# Designing a minibinder for a Salinivirga sorting domain protein

The target is the secretion system C-terminal sorting domain-containing protein from Salinivirga cyanobacteriivorans.

Target sequence: MKGKIAVNPATSVPSEPTFDFTIYPNPAPRGYVTVAVPHTDGQNKVLKLYNALGQIMRTETFSSEAITVNTGLSAGAYFITVRSGEFMRSRKLEIFR

Starting binder: PRELLEKFREYRRKFFPEDDEAAFNAFIYVQENYDRYVGGGRLSRRIKRIFLRKLRKLRRTIRRARRDEEAREFIDVLEELMRIIRRLR

In silico complex, binder last:
Amino acid sequence: MKGKIAVNPATSVPSEPTFDFTIYPNPAPRGYVTVAVPHTDGQNKVLKLYNALGQIMRTETFSSEAITVNTGLSAGAYFITVRSGEFMRSRKLEIFR
Amino acid sequence: PRELLEKFREYRRKFFPEDDEAAFNAFIYVQENYDRYVGGGRLSRRIKRIFLRKLRKLRRTIRRARRDEEAREFIDVLEELMRIIRRLR
């Protein structure tokens, strides 16, 4: 029992499944990153990389637990979003030289 | 409805919250899912609630960060999106 909104009182899915991922290295010295999404092997996932203005720089589709991306991007702040079904999570990525 | 999304995208460029992953996630959620309802699809009650929660997060973020006319205009866009989503079946 608890608050109003975030509680999933009637539905099968609780507040949110554990959908977390890591980016390494971060900061990324060459814009070369691995995104690991544990416990999602076989699930269709979409990775999108956004610049600091929210523009899409890269889109990747994968079903493994990890994907390695050579971004080819200059130094700066970026965001990586991973989507699986209705769930999304975003993490900040720093690229440096 | 489509014009409103274009306004949302314009304001995204001005208010992109580099230091707030939850606000960024909310921006992207709205951007990536807006077409589902505009294209004549319906939103389940669950998706409507998520959509509204993301829009409210954005409104809070903007209110906290800025008080100028552009911020008020963006909040108006967010509130219009909320009205549209509440009316979808």

Every structure and outcome here is computed rather than measured.

## Tryptophan in place of Arg13, tyrosine in place of Phe24, glutamine in place of Arg36

Do these binder substitutions preserve, improve or reduce binding?

Prediction: Reduced. The starting design remains the parent, the best design so far. Its Phe24 rests against target Tyr50, Phe79 and Ser90, where an added hydroxyl may be hard to bury. The mutant cannot be placed reliably, however, so the cause is uncertain.

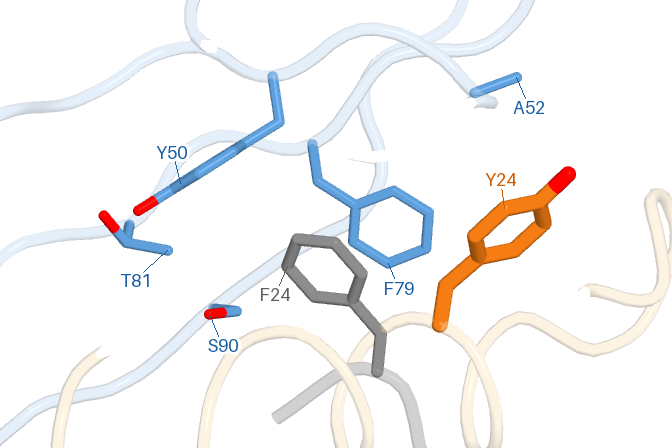
Tyrosine (orange, new) in place of Phe24 (gray, old), with target Tyr50, Phe79 and Ser90 in blue. Throughout, dashed lines are the polar contacts of just the one model drawn; a bond that most other predictions lack is treated as absent in the text.

## Tyrosine in place of Phe24, phenylalanine in place of Tyr29, proline in place of Glu32

Is this mutant a tighter or looser binder than the parent?

Prediction: Looser, with no dependable pose. Proline cannot reproduce Glu32's salt bridge to target Lys48 or hydrogen bond to target Tyr50, and probably distorts the binder's second helix.

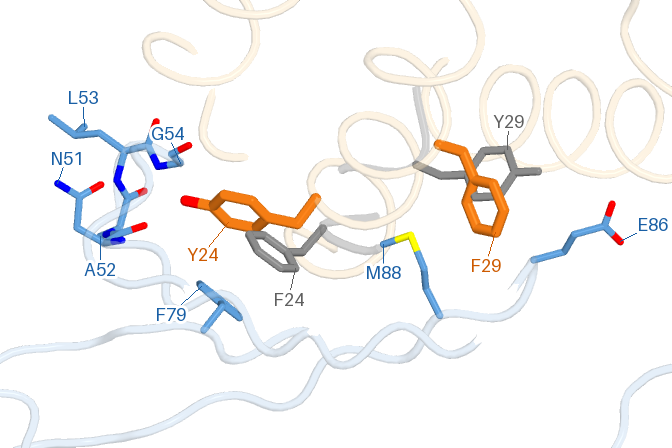
Tyrosine in place of Phe24 and phenylalanine in place of Tyr29, overlaid on the parent's pose near target Phe79 and Met88.

## Methionine in place of Phe24, histidine in place of Asn25, tyrosine in place of Phe27

Would you expect an improvement on the parent?

Prediction: Yes, and all three carry forward. The binder shifts, setting Met24 against target Ala52, Gly54 and Phe79. His25 keeps asparagine's contact with target Ser90, adds a hydrogen bond to it and reaches Phe79, while Tyr27 newly meets target Gly54. Flexible methionine may help the helix settle, though its contribution is not isolated.

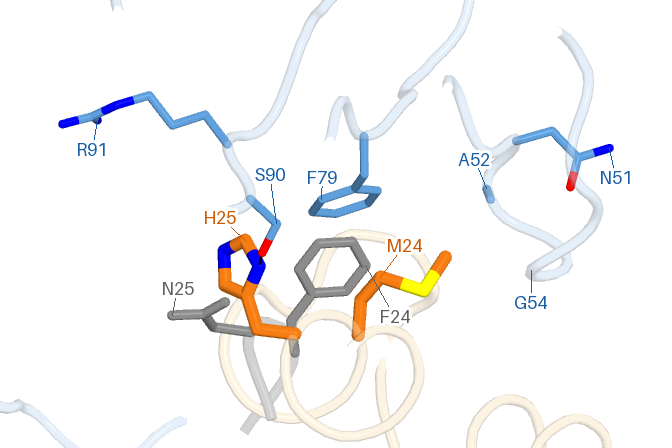
Methionine in place of Phe24 and histidine in place of Asn25, superimposed near target Ala52, Phe79 and Ser90.

## Glutamate in place of Arg13, tryptophan in place of Met24, leucine in place of Ile50

True or false: this mutant binds less well than the parent.

Prediction: True, by a wide margin. No convincing complex emerges. Tryptophan may be too bulky for methionine's place beside target Ala52, Gly54 and Phe79.

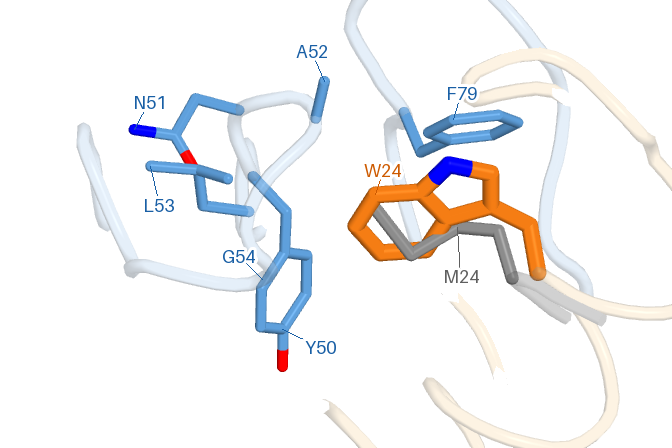
Tryptophan in place of Met24, beside target Ala52, Gly54 and Phe79.

## Phenylalanine in place of Met24, leucine in place of Ile28, tyrosine in place of Arg66

Good idea or bad idea for binding?

Prediction: Bad idea; binding drops and the pose becomes uncertain. The restored phenylalanine ring may not suit the shifted helix, and replacing Arg66 removes a side chain that hydrogen-bonds to the backbone of target Gly3.

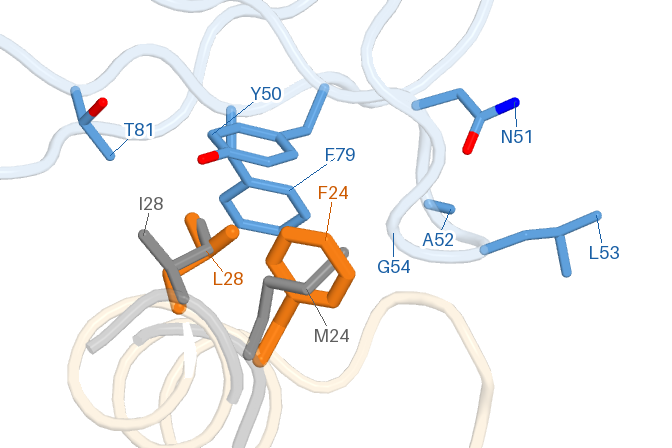
Leucine in place of Ile28 and phenylalanine in place of Met24, near target Tyr50, Phe79 and Thr81.

## Methionine in place of Ile28, glutamine in place of Glu32, leucine in place of Asn33

Is binding preserved, improved or reduced?

Prediction: Greatly reduced, leaving no trustworthy pose. Glutamine lacks the charge that pairs Glu32 with target Lys48, and leucine cannot make Asn33's hydrogen bond to target Arg83. Methionine may also disturb the packing against target Tyr50 and Phe79.

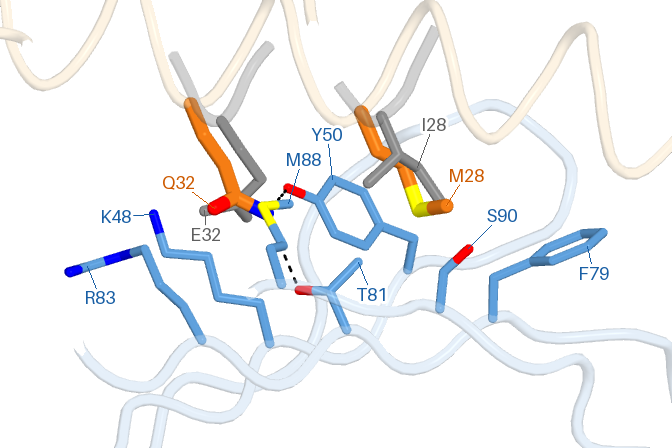
Glutamine in place of Glu32 and methionine in place of Ile28, near target Lys48, Tyr50 and Phe79.

## Proline in place of Glu18, leucine in place of Ile28, arginine in place of Ile50

Relative to the parent, is binding tighter or looser?

Prediction: Tighter, making this the new parent. Leu28 retains isoleucine's contacts with target Tyr50, Phe79 and Thr81 but leaves Ser90. Pro18 gives up glutamate's contact with target Ala52, and Arg50 has no steady partner. The contacts do not explain the gain; perhaps proline stiffens its loop.

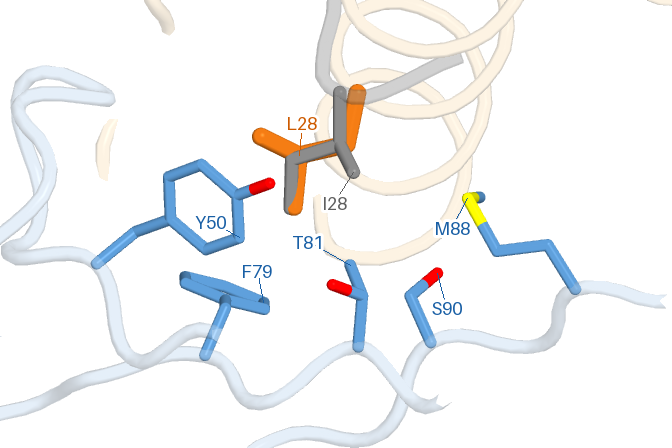
Leucine in place of Ile28, with target Tyr50, Phe79 and Thr81.

## Glutamate in place of Arg13, leucine in place of Lys48

Would you call this mutant an improvement?

Prediction: No, a step backward. Binder position 13 only grazes target Leu53 with either side chain, and binder position 48 stays off the interface. Glu32 even gains a hydrogen bond to target Thr81, so the decline goes unexplained.

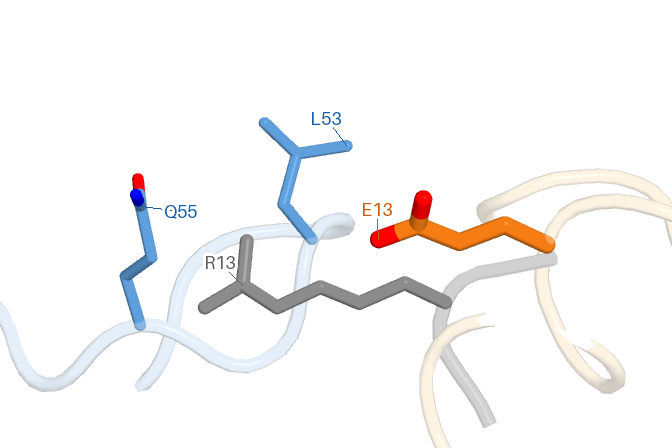
Glutamate in place of Arg13, near target Leu53 and Gln55.

## Glutamate in place of Asp35, valine in place of Ile47, aspartate in place of Lys54

True or false: these substitutions weaken binding.

Prediction: True. The smaller valine only brushes target Glu86, where isoleucine packs, and binder positions 35 and 54 have no lasting target contact before or after. The thinner packing could matter, but so could the charge reversal within the binder's third helix.

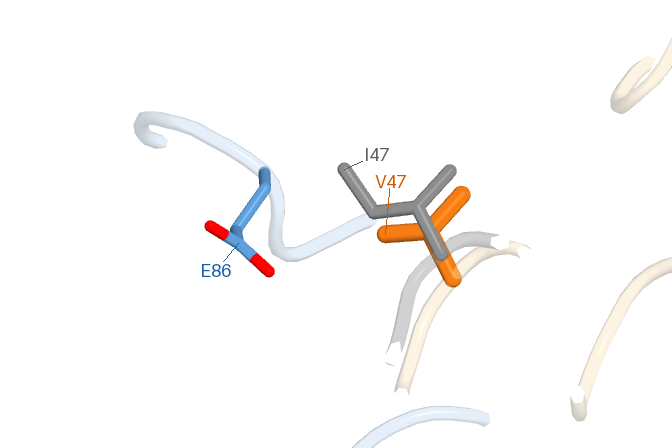
Valine in place of Ile47, superimposed beside target Glu86.

## Glutamate in place of Arg13, glutamate in place of Asp35, glutamine in place of Arg89

Is this combination a good or bad idea?

Prediction: Good; affinity rises and all three are kept. Glu13 now rests on target Leu53, which arginine only skims, while Glu35 and Gln89 find no steady partner. Binder Glu21 gains a salt bridge to target Lys92 as Glu32 loses its bridge to target Lys48. Both new glutamates also appear in rejected mutants, so context seems to matter.

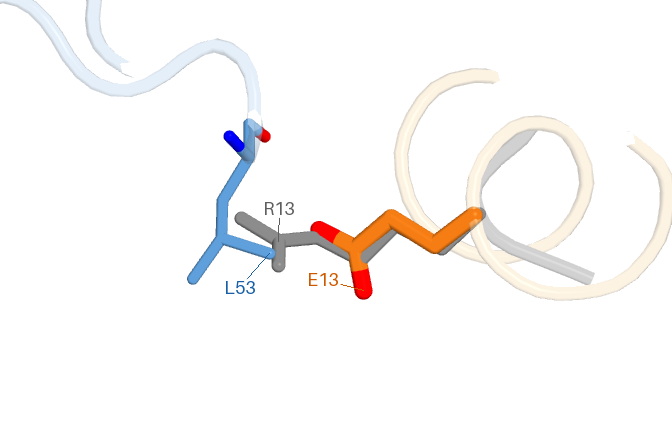
Glutamate in place of Arg13, superimposed beside target Leu53.

## Isoleucine in place of Arg12, tyrosine in place of Glu21, histidine in place of Ser44

Does binding hold, improve or decline?

Prediction: It declines sharply, without a reliable pose. In the parent, Arg12 hydrogen-bonds to the backbone of target Ala52, Glu21 pairs with target Lys92, and Ser44 hydrogen-bonds to target Glu86. Disturbing these polar links together is probably too costly.

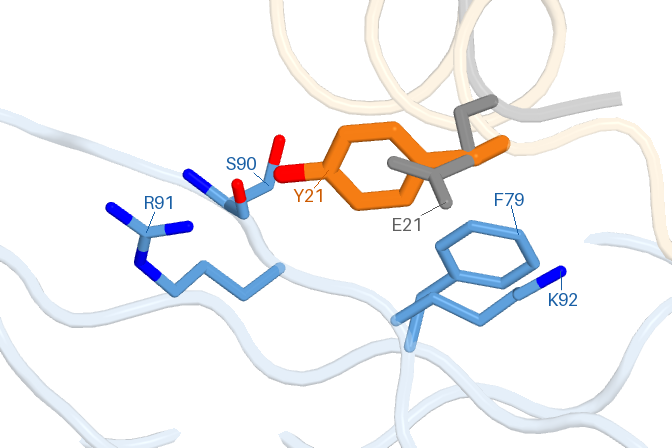
Tyrosine in place of Glu21, overlaid on the parent's pose near target Phe79 and Lys92.

## Leucine in place of Phe8, alanine in place of Arg12, alanine in place of Pro18

Does this mutant bind more tightly or more loosely?

Prediction: More tightly, and it becomes the parent. Ala12 forfeits the hydrogen bond to target Ala52, and neither Leu8 nor Ala18 steadily touches the target. The benefit may be indirect: binder Glu13 now lies against target Gln55, Glu21 reaches target Phe79, and Glu35 forms a salt bridge with target Lys48.

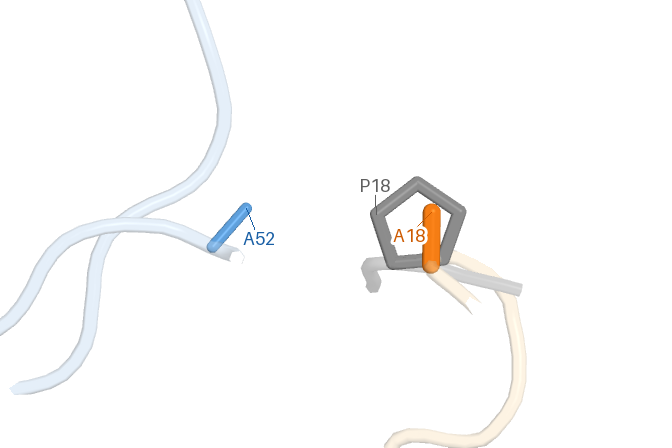
Alanine in place of Pro18, near target Ala52.

## Lysine in place of Leu28, lysine in place of Glu35, phenylalanine in place of Ser44

Do you expect this mutant to improve on the parent?

Prediction: No, a large step backward, with no credible pose. Lys28 would bring charge into leucine's seat on target Tyr50 and Phe79, while Lys35 would repel target Lys48. Phenylalanine also lacks the hydroxyl that serine offers target Glu86.

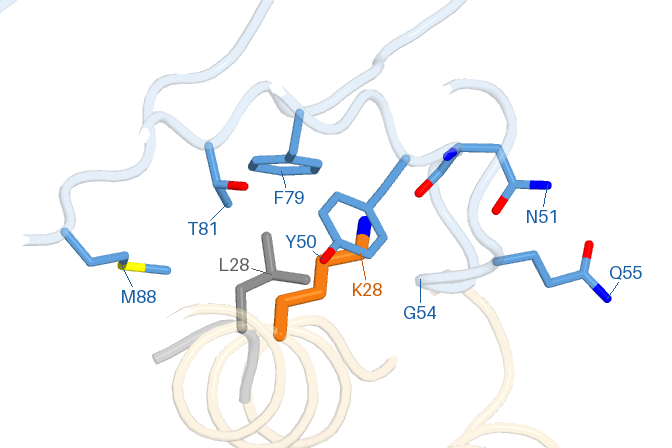
Lysine in place of Leu28, overlaid on the parent's pose near target Tyr50, Phe79 and Thr81.

## Proline in place of Ala18, valine in place of Ile47

True or false: this mutant falls short of the parent.

Prediction: False; it binds better, and both substitutions stay. Valine now nestles against target Glu86, which isoleucine only brushes in this parent. That reverses the earlier pattern, suggesting that its fit depends on its surroundings. Pro18 has no steady target contact but may shape its loop, where binder Phe16 gains contact with target Leu53.

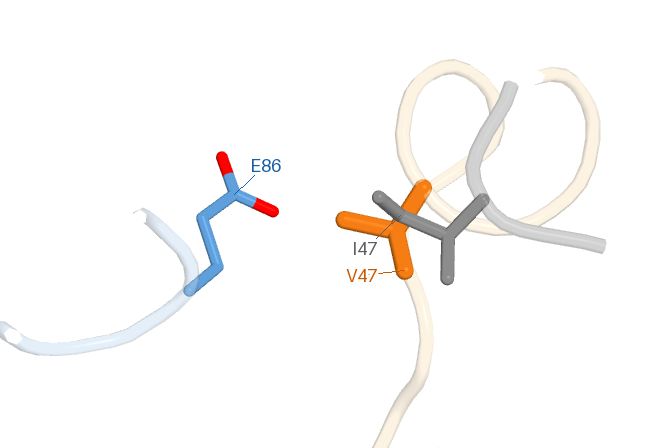
Valine in place of Ile47, beside target Glu86.

## Glutamine in place of Leu28, lysine in place of Arg46, tyrosine in place of Val47

Good move or bad move for binding?

Prediction: Bad; binding drops steeply and the binder's placement is unclear. Polar glutamine probably suits target Tyr50 and Phe79 less well than leucine does, and tyrosine may crowd target Glu86.

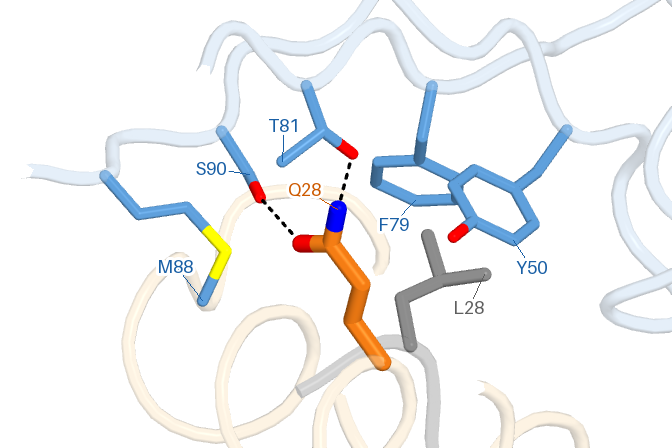
Glutamine in place of Leu28, with target Tyr50, Phe79 and Thr81.

## Isoleucine in place of both Leu58 and Leu81

Is binding preserved, improved or reduced following these substitutions?

Prediction: Much reduced, with no well-defined complex. Neither leucine steadily touches the target, so contacts offer no explanation. Isoleucine branches close to the backbone and may upset the packing of the binder's third and fourth helices.

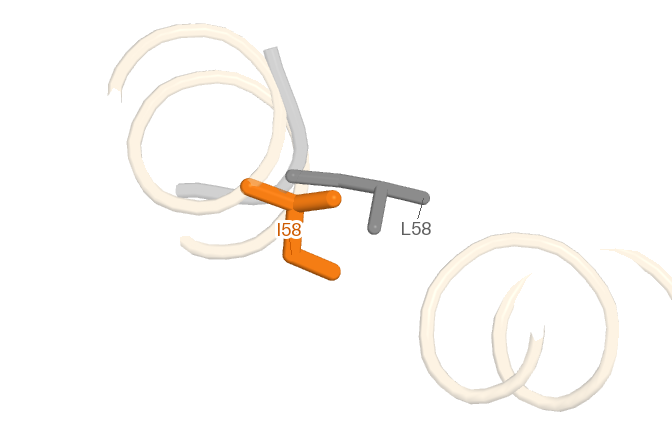
Isoleucine in place of Leu58, overlaid on the parent's pose.

## Glutamine in place of Glu13, aspartate in place of Glu21, valine in place of Glu35

Compared with the parent, is this binder tighter or looser?

Prediction: Far looser. Gln13 lies against target Leu53 without glutamate's hydrogen bond to target Gln55. Val35 loses the salt bridge to target Lys48, although binder Glu32 takes it up. Asp21 keeps the contacts with target Phe79 and Lys92, which points toward the other substitutions without clearing the shorter acid.

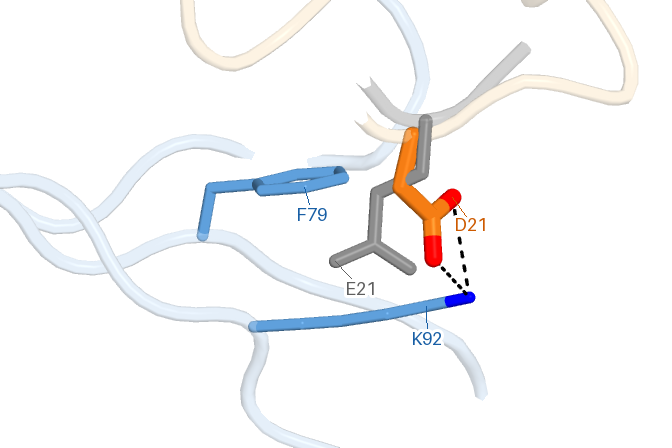
Aspartate in place of Glu21, with target Phe79 and Lys92.

## What the target wants from a binder

The best design is the mutant with proline in place of Ala18 and valine in place of Ile47, predicted to bind far better than the start. It inherits Leu8, Ala12, Glu13, Met24, His25, Tyr27, Leu28, Glu35, Arg50 and Gln89.

Final binder: PRELLEKLREYAEKFFPPDDEAAMHAYLYVQENYERYVGGGRLSRRVKRRFLRKLRKLRRTIRRARRDEEAREFIDVLEELMRIIRRLQ

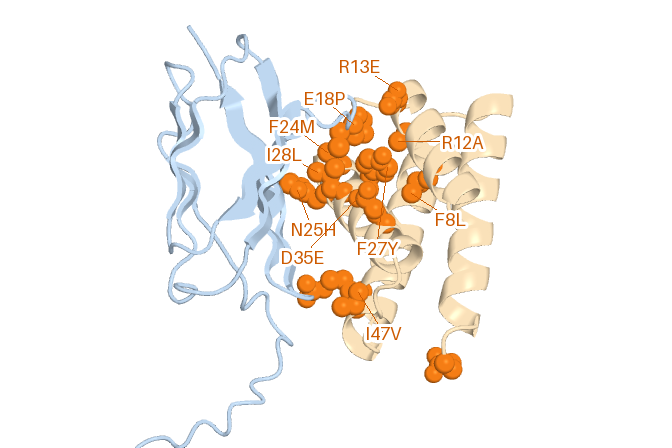
The final complex, with the target pale blue, the binder pale orange and side chains that differ from the start as orange spheres.

The predictions favor a binder whose second helix covers target Tyr50 and Phe79 with moderately sized nonpolar side chains, Met24 and Leu28. Beside them, binder His25 offers a ring that hydrogen-bonds to target Ser90, and Tyr29 covers target Met88.

Around that center, they favor polar partners: binder Glu21 for target Lys92, Glu35 for target Lys48, Glu32 for target Tyr50 and Thr81, and Glu13 for target Gln55. The binder's small Ser44 and Val47 meet target Glu86.

They disfavor aromatic bulk at binder position 24, charged or polar side chains at 28, proline in the contact helix, loss of the interface glutamates, and isoleucine at 58 and 81 together. Because every mutant combines substitutions, each preference remains an inference.